Substitutions in an antibody Fv against a bacterial thiamine-binding protein domain

The surface covered by this Fv, on a bacterial thiamine-binding protein domain-containing protein, consists mainly of two helices rich in charged side chains, plus a short, uncharged loop that leads from the first helix into a strand. VH sits mostly over the first helix and the loop, and VL over the second helix.

Target sequence: MSAVLDFSIFPLDKGVSLSAYVARAIRIVKESGLPYVFSPMSTSVEGEWDEVLALVTRCKDELAKDCDRIHVAIRVDWRDGPGGRLSAKVKSVEEKL

Starting Fv: VH: EVQLQQSGPELVKPGASVKMSCKASGYTFTMFLMHWVKQKPGQGLEWIGYIDPADGYTKYNEKFKGKATLTSDKSSSTAYMELSSLTSEDSAVYYCARNGPSMYWGQGTLVTVSA VL: DIVMTQSPATLSVTPGDRVSLSCRASQSVSNYLHWYRQKSHESPRLLIKYASQSVSGIPSRFSGSGSGSDFTLSINSVEPEDVGVYYCQNSYSYPLTFGSGTKLEIK

The predicted pose of the binder on its target:
Amino acid sequence: MSAVLDFSIFPLDKGVSLSAYVARAIRIVKESGLPYVFSPMSTSVEGEWDEVLALVTRCKDELAKDCDRIHVAIRVDWRDGPGGRLSAKVKSVEEKL
Amino acid sequence: EVQLQQSGPELVKPGASVKMSCKASGYTFTMFLMHWVKQKPGQGLEWIGYIDPADGYTKYNEKFKGKATLTSDKSSSTAYMELSSLTSEDSAVYYCARNGPSMYWGQGTLVTVSA
Amino acid sequence: DIVMTQSPATLSVTPGDRVSLSCRASQSVSNYLHWYRQKSHESPRLLIKYASQSVSGIPSRFSGSGSGSDFTLSINSVEPEDVGVYYCQNSYSYPLTFGSGTKLEIK
Repeated sequence: MSAVLDFSIFPLDKGVSLSAYVARAIRIVKESGLPYVFSPMSTSVEGEWDEVLALVTRCKDELAKDCDRIHVAIRVDWRDGPGGRLSAKVKSVEEKL
Repeated sequence: EVQLQQSGPELVKPGASVKMSCKASGYTFTMFLMHWVKQKPGQGLEWIGYIDPADGYTKYNEKFKGKATLTSDKSSSTAYMELSSLTSEDSAVYYCARNGPSMYWGQGTLVTVSA
Repeated sequence: DIVMTQSPATLSVTPGDRVSLSCRASQSVSNYLHWYRQKSHESPRLLIKYASQSVSGIPSRFSGSGSGSDFTLSINSVEPEDVGVYYCQNSYSYPLTFGSGTKLEIK
């Protein structure tokens, strides 16, 4: 079984300079050991349902140390079946272009 | 198949430095962090730090700052750890381990510091 | 640093016994707690991830429970091959920390 979770996260109380806060979340994604893809607007990760949701919680908890209001958008595609779908989904679309 | 092949045992004198290697295969080297762990003979495990091979970023256990230096070489898919100013307290097996839910450990490198 | 306290330090058992190994964290680690077994002269091997999740290739007699600061590794029916040292590991916060280990012996 695998879940592909796509999310974006940033504070709402820090004005326009958000890159340092987003970088803290990206570090947590890297530290998780889950397969991931960074995009300009979001980050995609793949894992077990509870793993990917816990990762987003970790990112929120990190920013909550010094941010009072945090925006998170989450989209999940879950399938009963083998993993490796994150890279396979991208490759399948590219082959059909 | 993921494999981490570590360099062979080292017998070194106090005050010297040693640099060991961990060659990765079976996965994209830059997609995962490489951790290093110390184990003194007959004792438990102690996390040293990690390196991100993608950009060279390192995070260290404060206890090992100034003792351990982590580097990597993308072209050879090899991570390195250098230990400096060796003392008998540095005699241990040192493991590399690729992060992830299914951690993959190297076989360990024995370092013996003897006068 | 999060201190991981394991008990007992040594556990001597008979094959077929059900055993439980305890791990306590000095503060909550949520479910970011992993169990390893290290056999003599081998690298550690992951047994249980995220407190209770199974790992491919690990016998079903191994199970984990707990969350927050109190965790248990259970072996339903100990086999002679289970001899080794068992470590719990915090991955909630850095530095990553391991417990001191529980040595499992066969009488």

Every structure and outcome here is a computational prediction, and none has been tested in the lab. Numbering is sequential along each chain. Antibody residues carry a VH or VL label, and unlabelled residues belong to the target.

At the start, VH D52 forms salt bridges with R27 and K30, while VH D55 and VH Y57 also engage R27. E31 is surrounded by VH L33, VH Y50, VH K59 and VL Y94. On the second helix, VL tyrosines lie against E51 and R58. Each variant is built on and compared with the template, meaning the best design so far.

1. VH M31Q with VL N31I/Y32F is predicted to bind more tightly than the starting Fv. VL N31 has no steady contact, whereas the isoleucine rests against D50 and A54. VL F32 gives up the tyrosine's hydrogen bond to the A54 backbone but packs against A54 and R58, and VH Q31 loses most of the methionine's contact with Y36. Hydrogen bonds also appear from VL Y50 to the S32 backbone and from VL Y92 to D61. Better nonpolar cover around A54 is a plausible cause, though no substitution can be credited alone. All three enter the template.

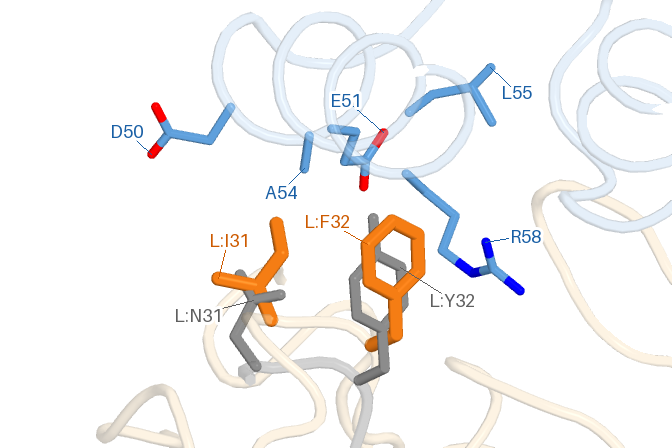
VL N31I/Y32F beside D50, E51, A54, L55 and R58, with old side chains in gray, new ones in orange and target residues in blue. Each close-up shows one of several predicted models, with close polar atoms joined by dashes; the text counts only contacts that most of the models share.

2. VL Q53K leaves predicted binding about the same. The glutamine lies against E48 and E51, while the lysine makes salt bridges with E48 and D50, and VL I31 loses its contact with D50. Surface ion pairs often barely repay the cost of shedding water, which may apply here. The template keeps glutamine.

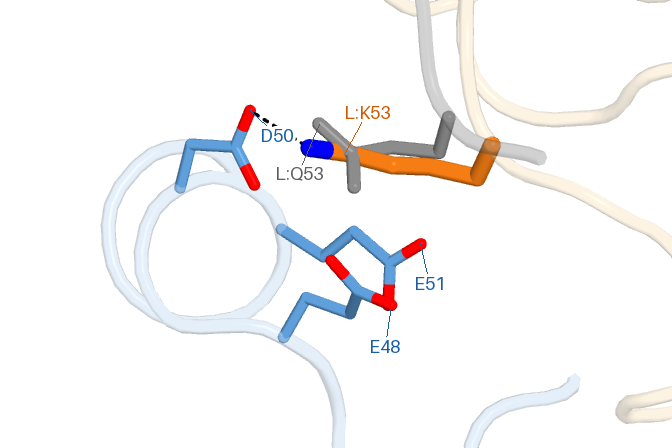
VL Q53K with target residues E48, D50 and E51.

3. With VH D52W, the Fv is predicted to bind more weakly. Tryptophan can lean on K30, but it cannot replace the aspartate's salt bridges to R27 and K30. The hydrogen bond from VH N99 to the K30 backbone goes too. This basic pair seems to favor a compact negative partner over aromatic bulk, and the aspartate stays.

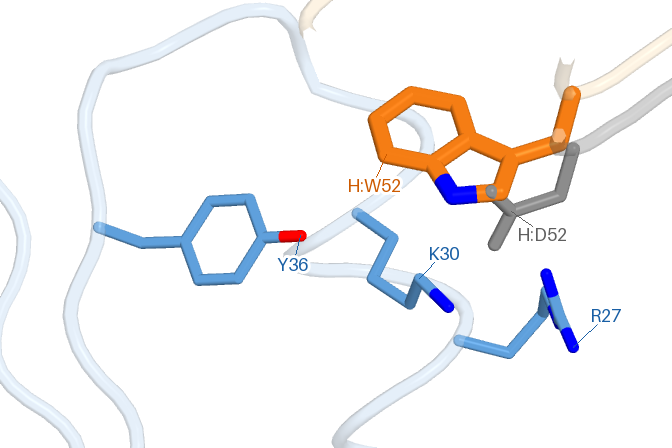
VH D52W near target residues R27, K30 and Y36.

4. VH D55S makes little difference to predicted binding and is not kept. The salt bridge to R27 disappears, and serine only grazes that residue. This bridge may be dispensable because VH D52 already supplies R27 with a countercharge, so two neighboring aspartates need not matter equally.

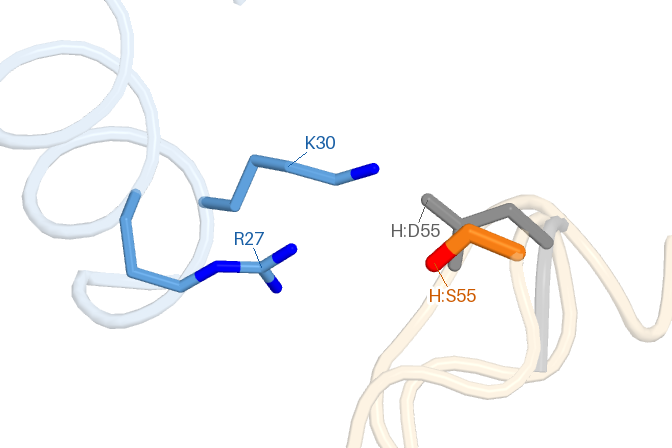
VH D55S beside R27 and K30 of the target.

5. The VH G100T variant is expected to bind about as tightly as the template, which keeps its glycine. Glycine brushes G33, and threonine makes similarly faint contact with E31, S32 and G33. VL I31 shifts from D50 to E51 and VL Y50 reaches L34, while VH N99 loses its bond to K30 and VH P101 leaves P35. These gains and losses apparently cancel.

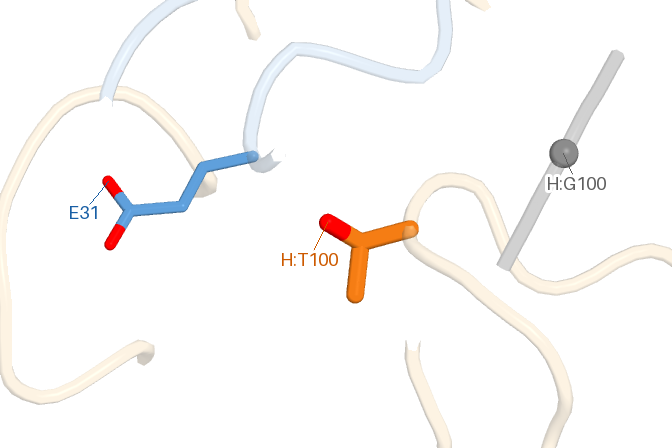
VH G100T near target E31, with the old binder laid onto the new pose.

6. VH Y57N/G100K is predicted to bind far more weakly and is dropped. In the template, VH Y57 lies against R27 and VH G100 sits close to G33. The variant cannot be placed on the target with confidence, so there are no new contacts to explain the result. Lost aromatic packing and a long, charged side chain crowding the loop are both possibilities.

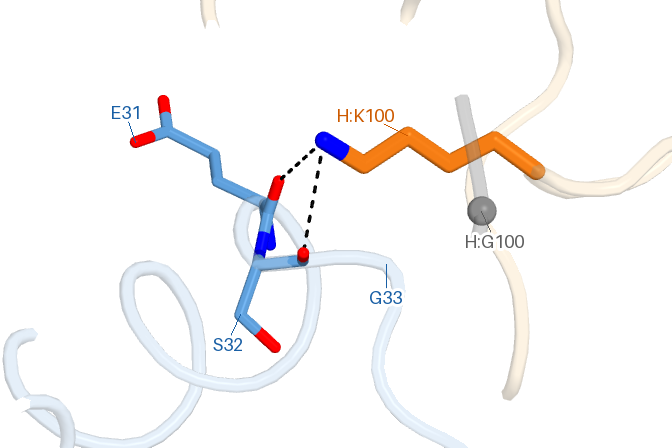
VH G100K with target residues E31, S32 and G33.

7. Combining VH Y50K/P101L with VL F32I also gives an Fv predicted to bind more weakly. VH K50 trades the tyrosine's hydrogen bond and packing at E31 for a salt bridge, while VH K59 loses its own bridge and VL Y94 its packing there. VH L101 gives up the proline's contact with P35, but VL I32 still covers A54 and R58. New contacts, including a hydrogen bond from VH H35 to E31, evidently fail to compensate. The cost cannot be pinned on one substitution, and none is kept.

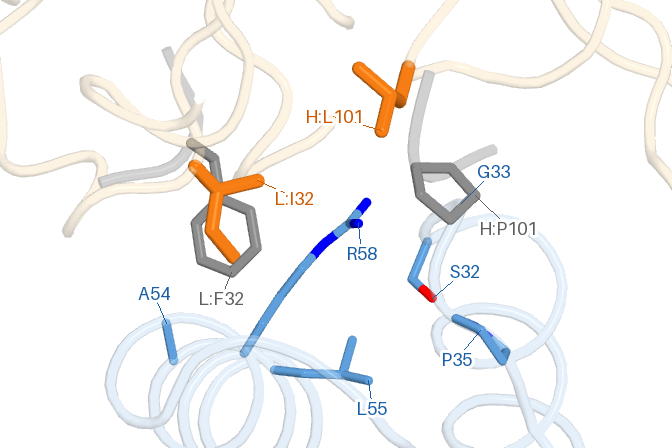
VL F32I and VH P101L with target residues S32, G33, P35, A54, L55 and R58.

8. On its own, VH Y50R is predicted to bind far more weakly. The tyrosine's hydrogen bond and packing with E31 vanish, and the arginine ends up near the positive charge of R27. The salt bridge from VH K59 to E31 breaks as well, although VL Y94 gains a hydrogen bond there. Both variants with a basic residue at VH position 50 lose that bridge, suggesting that extra positive charge disturbs the arrangement around E31. Tyrosine stays.

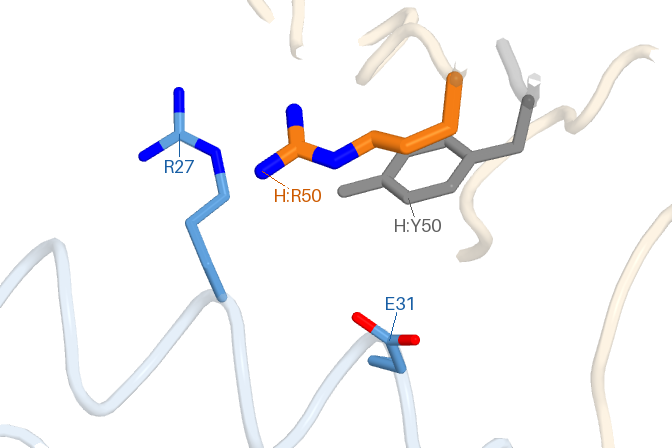
VH Y50R with R27 and E31 of the target.

9. For VH L33S/G100A, the prediction is again much weaker binding. Serine hydrogen-bonds to E31 where leucine packs against it, and the alanine hardly reaches the target. E31 also gains a bond from VH H35, but loses its hydrogen bond with VH Y50 and its salt bridge with VH K59. Since threonine is tolerated at VH position 100, losing the leucine is the likelier cause, though it is not tested alone. The template is unchanged.

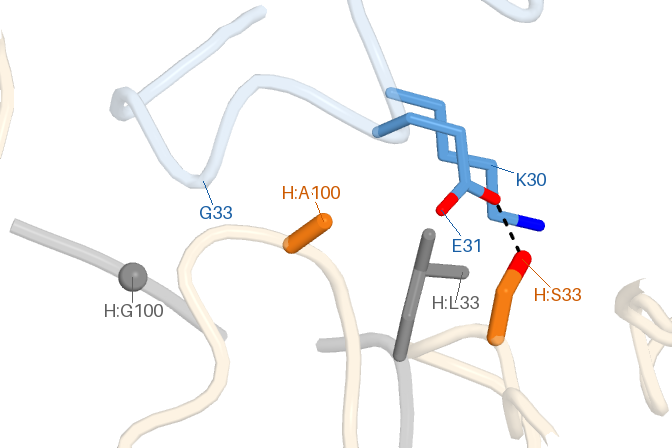
VH L33S/G100A near target residues K30, E31 and G33.

10. VL Y92L is predicted to bind about as well as the template and is not adopted. Leucine keeps both the backbone hydrogen bond to R58 and the packing against it, losing the tyrosine's bond to D61. Meanwhile VL Y50 reaches L34 and VL Y94 bonds to E31. The ring and its hydroxyl appear optional here.

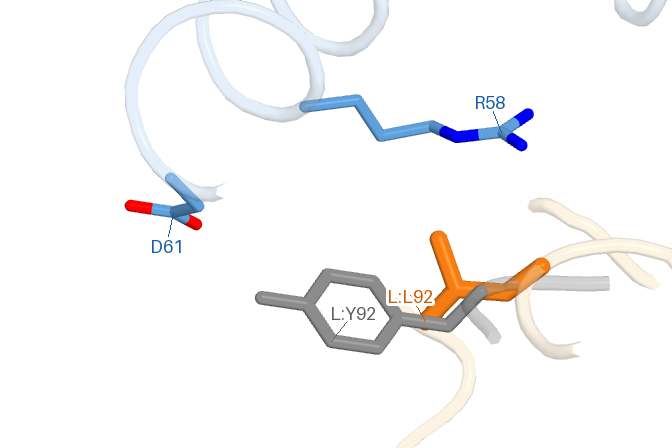
VL Y92L beside target residues R58 and D61.

11. VH N99D weakens predicted binding. Asparagine hydrogen-bonds to the K30 backbone, whereas aspartate only skims E31 and G33. The two are nearly the same size, so chemistry is the likely reason: a carboxylate cannot donate a hydrogen bond to a backbone carbonyl, and it brings negative charge toward E31. Asparagine stays.

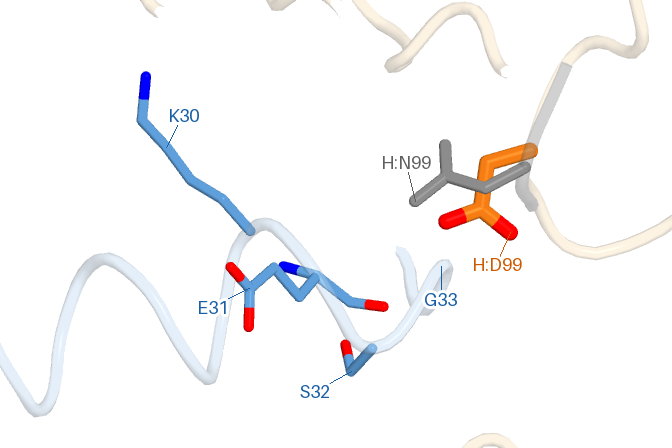
VH N99D with target residues K30, E31, S32 and G33.

12. With VH F32W, the Fv is predicted to bind more tightly. Phenylalanine scarcely reaches G33, but the larger indole lies against both G33 and L34. Glycine leaves the backbone of this loop accessible, which probably suits a broad, flat ring. As the only substitution, the tryptophan earns the credit and joins the template.

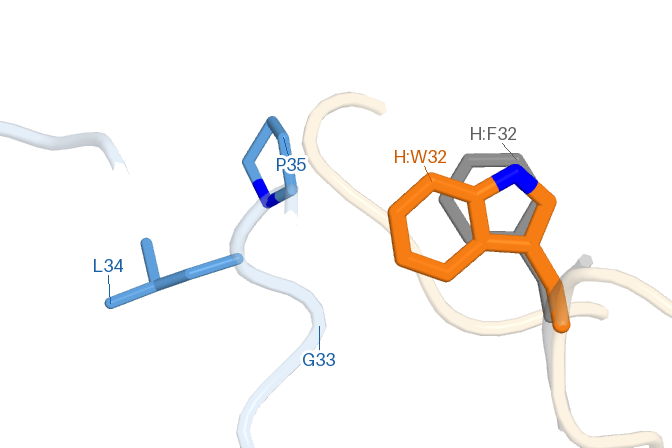
VH F32W beside G33, L34 and P35 of the target.

13. VH W32F/Y57D is predicted to bind more weakly than this new template and is discarded. Returning to phenylalanine removes the packing on G33 and L34. VH D57 replaces the tyrosine's contact with salt bridges to R27 and K30, but VH D52 and VH D55 lose their bridges to R27, which now lies near the like charge of VH K59. The aspartate thus seems mostly to redistribute ion pairs, and losing the tryptophan could explain the decline by itself.

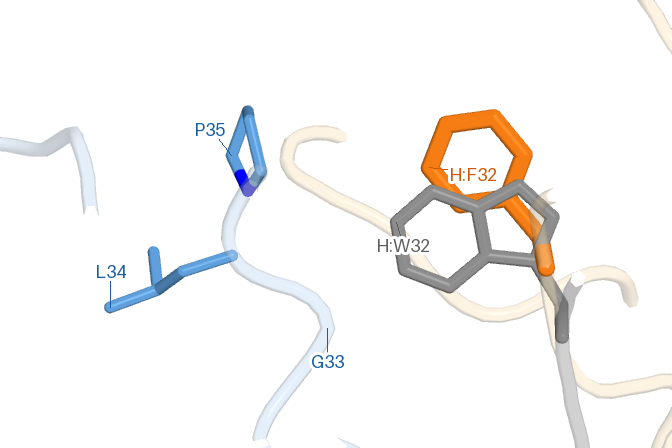
VH W32F with target residues G33, L34 and P35.

14. Predicted binding holds roughly steady with VL Y92D/Y94A. VL D92 keeps the backbone hydrogen bond to R58 but loses the packing there and the bond to D61, and VL A94 no longer makes steady contact with E31. Neither tyrosine side chain appears essential, although the template retains both.

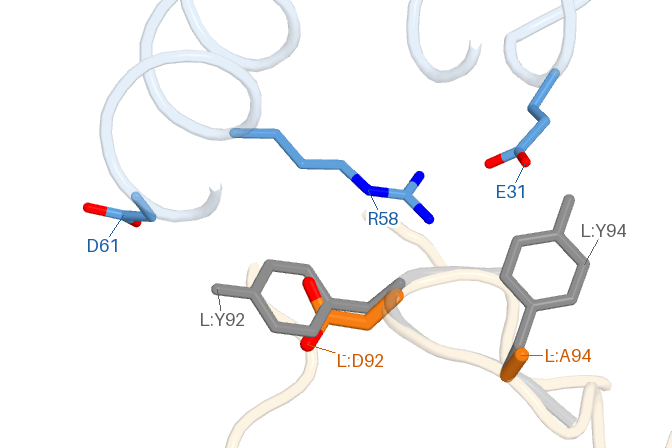
VL Y92D/Y94A with target residues E31, R58 and D61.

15. VL S30N/Q53T is predicted to bind more tightly. Where glutamine rests against E48 and E51, the shorter threonine both packs against E51 and hydrogen-bonds to it. VL N30 stays peripheral like the serine, brushing T57 as well as A54, and VL Y94 gains a hydrogen bond to E31. The contacts point toward the threonine, but the pair is not separated here. Both enter the template.

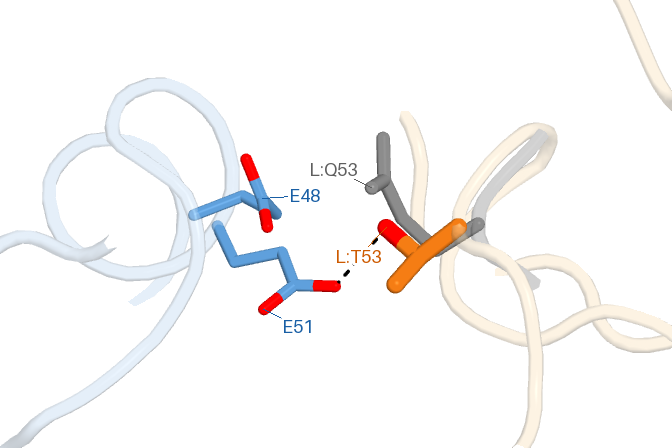
VL Q53T beside E48 and E51 of the target.

16. VH Q31M/Y57L brings no clear change in predicted binding, so the template stands. The restored methionine packs against Y36 and makes a backbone hydrogen bond with it, while leucine takes over the tyrosine's contact with R27. Unless opposing effects cancel, both positions have some latitude, and closer contact with Y36 adds little.

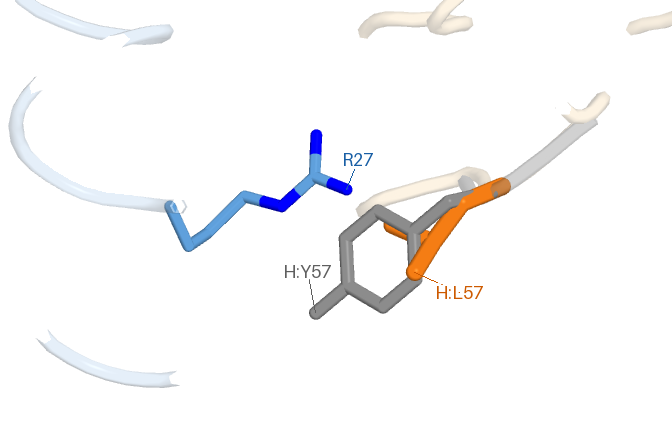
VH Y57L next to target residue R27.

17. Reverting two positions, VH W32F with VL T53Q, yields a variant predicted to bind more weakly. Phenylalanine again loses the packing on G33 and L34. Glutamine returns to E48 and E51 without the threonine's hydrogen bond, and VL Y94 loses its bond to E31. This agrees with variants 12 and 15 but still does not isolate the threonine's contribution. Neither reversion is kept.

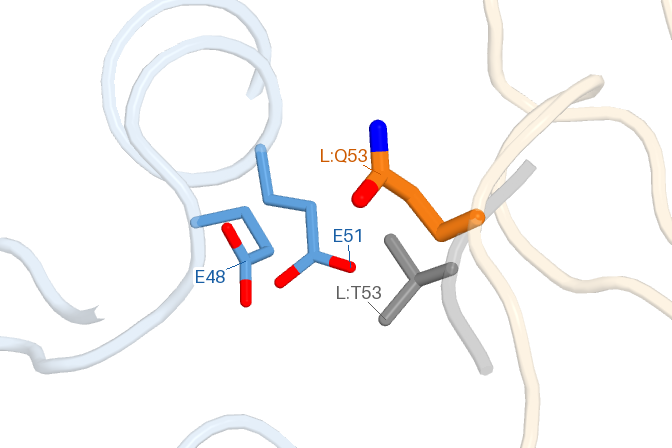
VL T53Q with target residues E48 and E51.

18. VH A54D with VL S93D/Y94G is predicted to bind much like the template, which stays as it is. VH D54 just reaches K30, where alanine has no steady contact. VL D93 turns the serine's faint touch on R58 into packing and salt bridges with R58 and K65, but sits near negatively charged E62. VL G94 gives up the tyrosine's contacts with E31. The added attraction may be offset by that repulsion and the lost contacts.

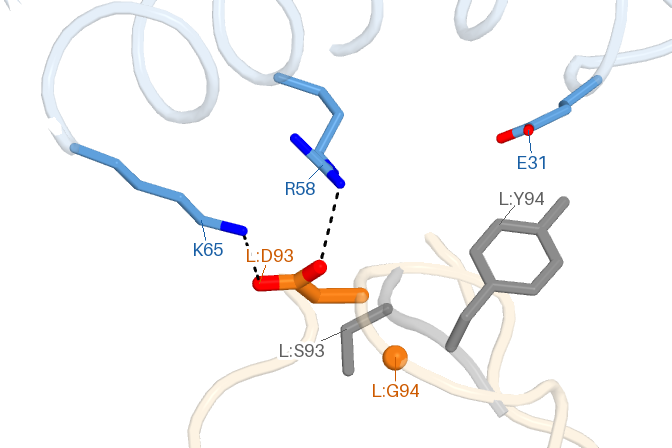
VL S93D/Y94G with target residues E31, R58 and K65.

The best design overall is variant 15, carrying VH M31Q/F32W and VL S30N/N31I/Y32F/Q53T. It is predicted to bind far more tightly than the starting Fv, and its interface is modelled with confidence.

Final Fv: VH: EVQLQQSGPELVKPGASVKMSCKASGYTFTQWLMHWVKQKPGQGLEWIGYIDPADGYTKYNEKFKGKATLTSDKSSSTAYMELSSLTSEDSAVYYCARNGPSMYWGQGTLVTVSA VL: DIVMTQSPATLSVTPGDRVSLSCRASQSVNIFLHWYRQKSHESPRLLIKYASTSVSGIPSRFSGSGSGSDFTLSINSVEPEDVGVYYCQNSYSYPLTFGSGTKLEIK

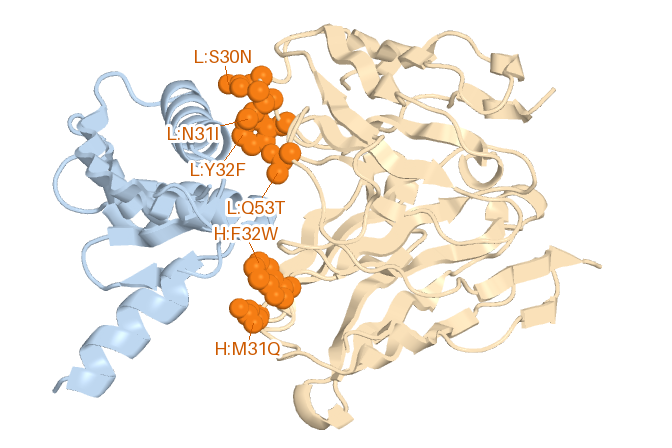
The whole final complex, with the target in pale blue, the binder in pale orange and side chains that differ from the start as orange spheres.

So what does this target want from a binder? On the first helix, the predictions favor keeping aspartate at VH 52 for R27 and K30, asparagine at VH 99 for the K30 backbone, and the group of VH L33, VH Y50 and VH K59 around E31. Over G33 and L34 they favor tryptophan at VH 32, the one gain traced to a single substitution. On the second helix they favor nonpolar side chains at VL 31 and VL 32 around A54, and threonine at VL 53 to hydrogen-bond with E51, although that evidence comes from combined substitutions.

The predictions argue against a basic residue at VH 50, tryptophan at VH 52, aspartate at VH 99, and the pairs VH L33S/G100A and VH Y57N/G100K. There is more freedom at VH 55 and VL 92 to 94. Although this surface is highly charged, no variant that introduces a salt bridge improves predicted binding. The predicted gains come with closer packing and hydrogen bonds from uncharged side chains, while the existing charge pairs stay in place.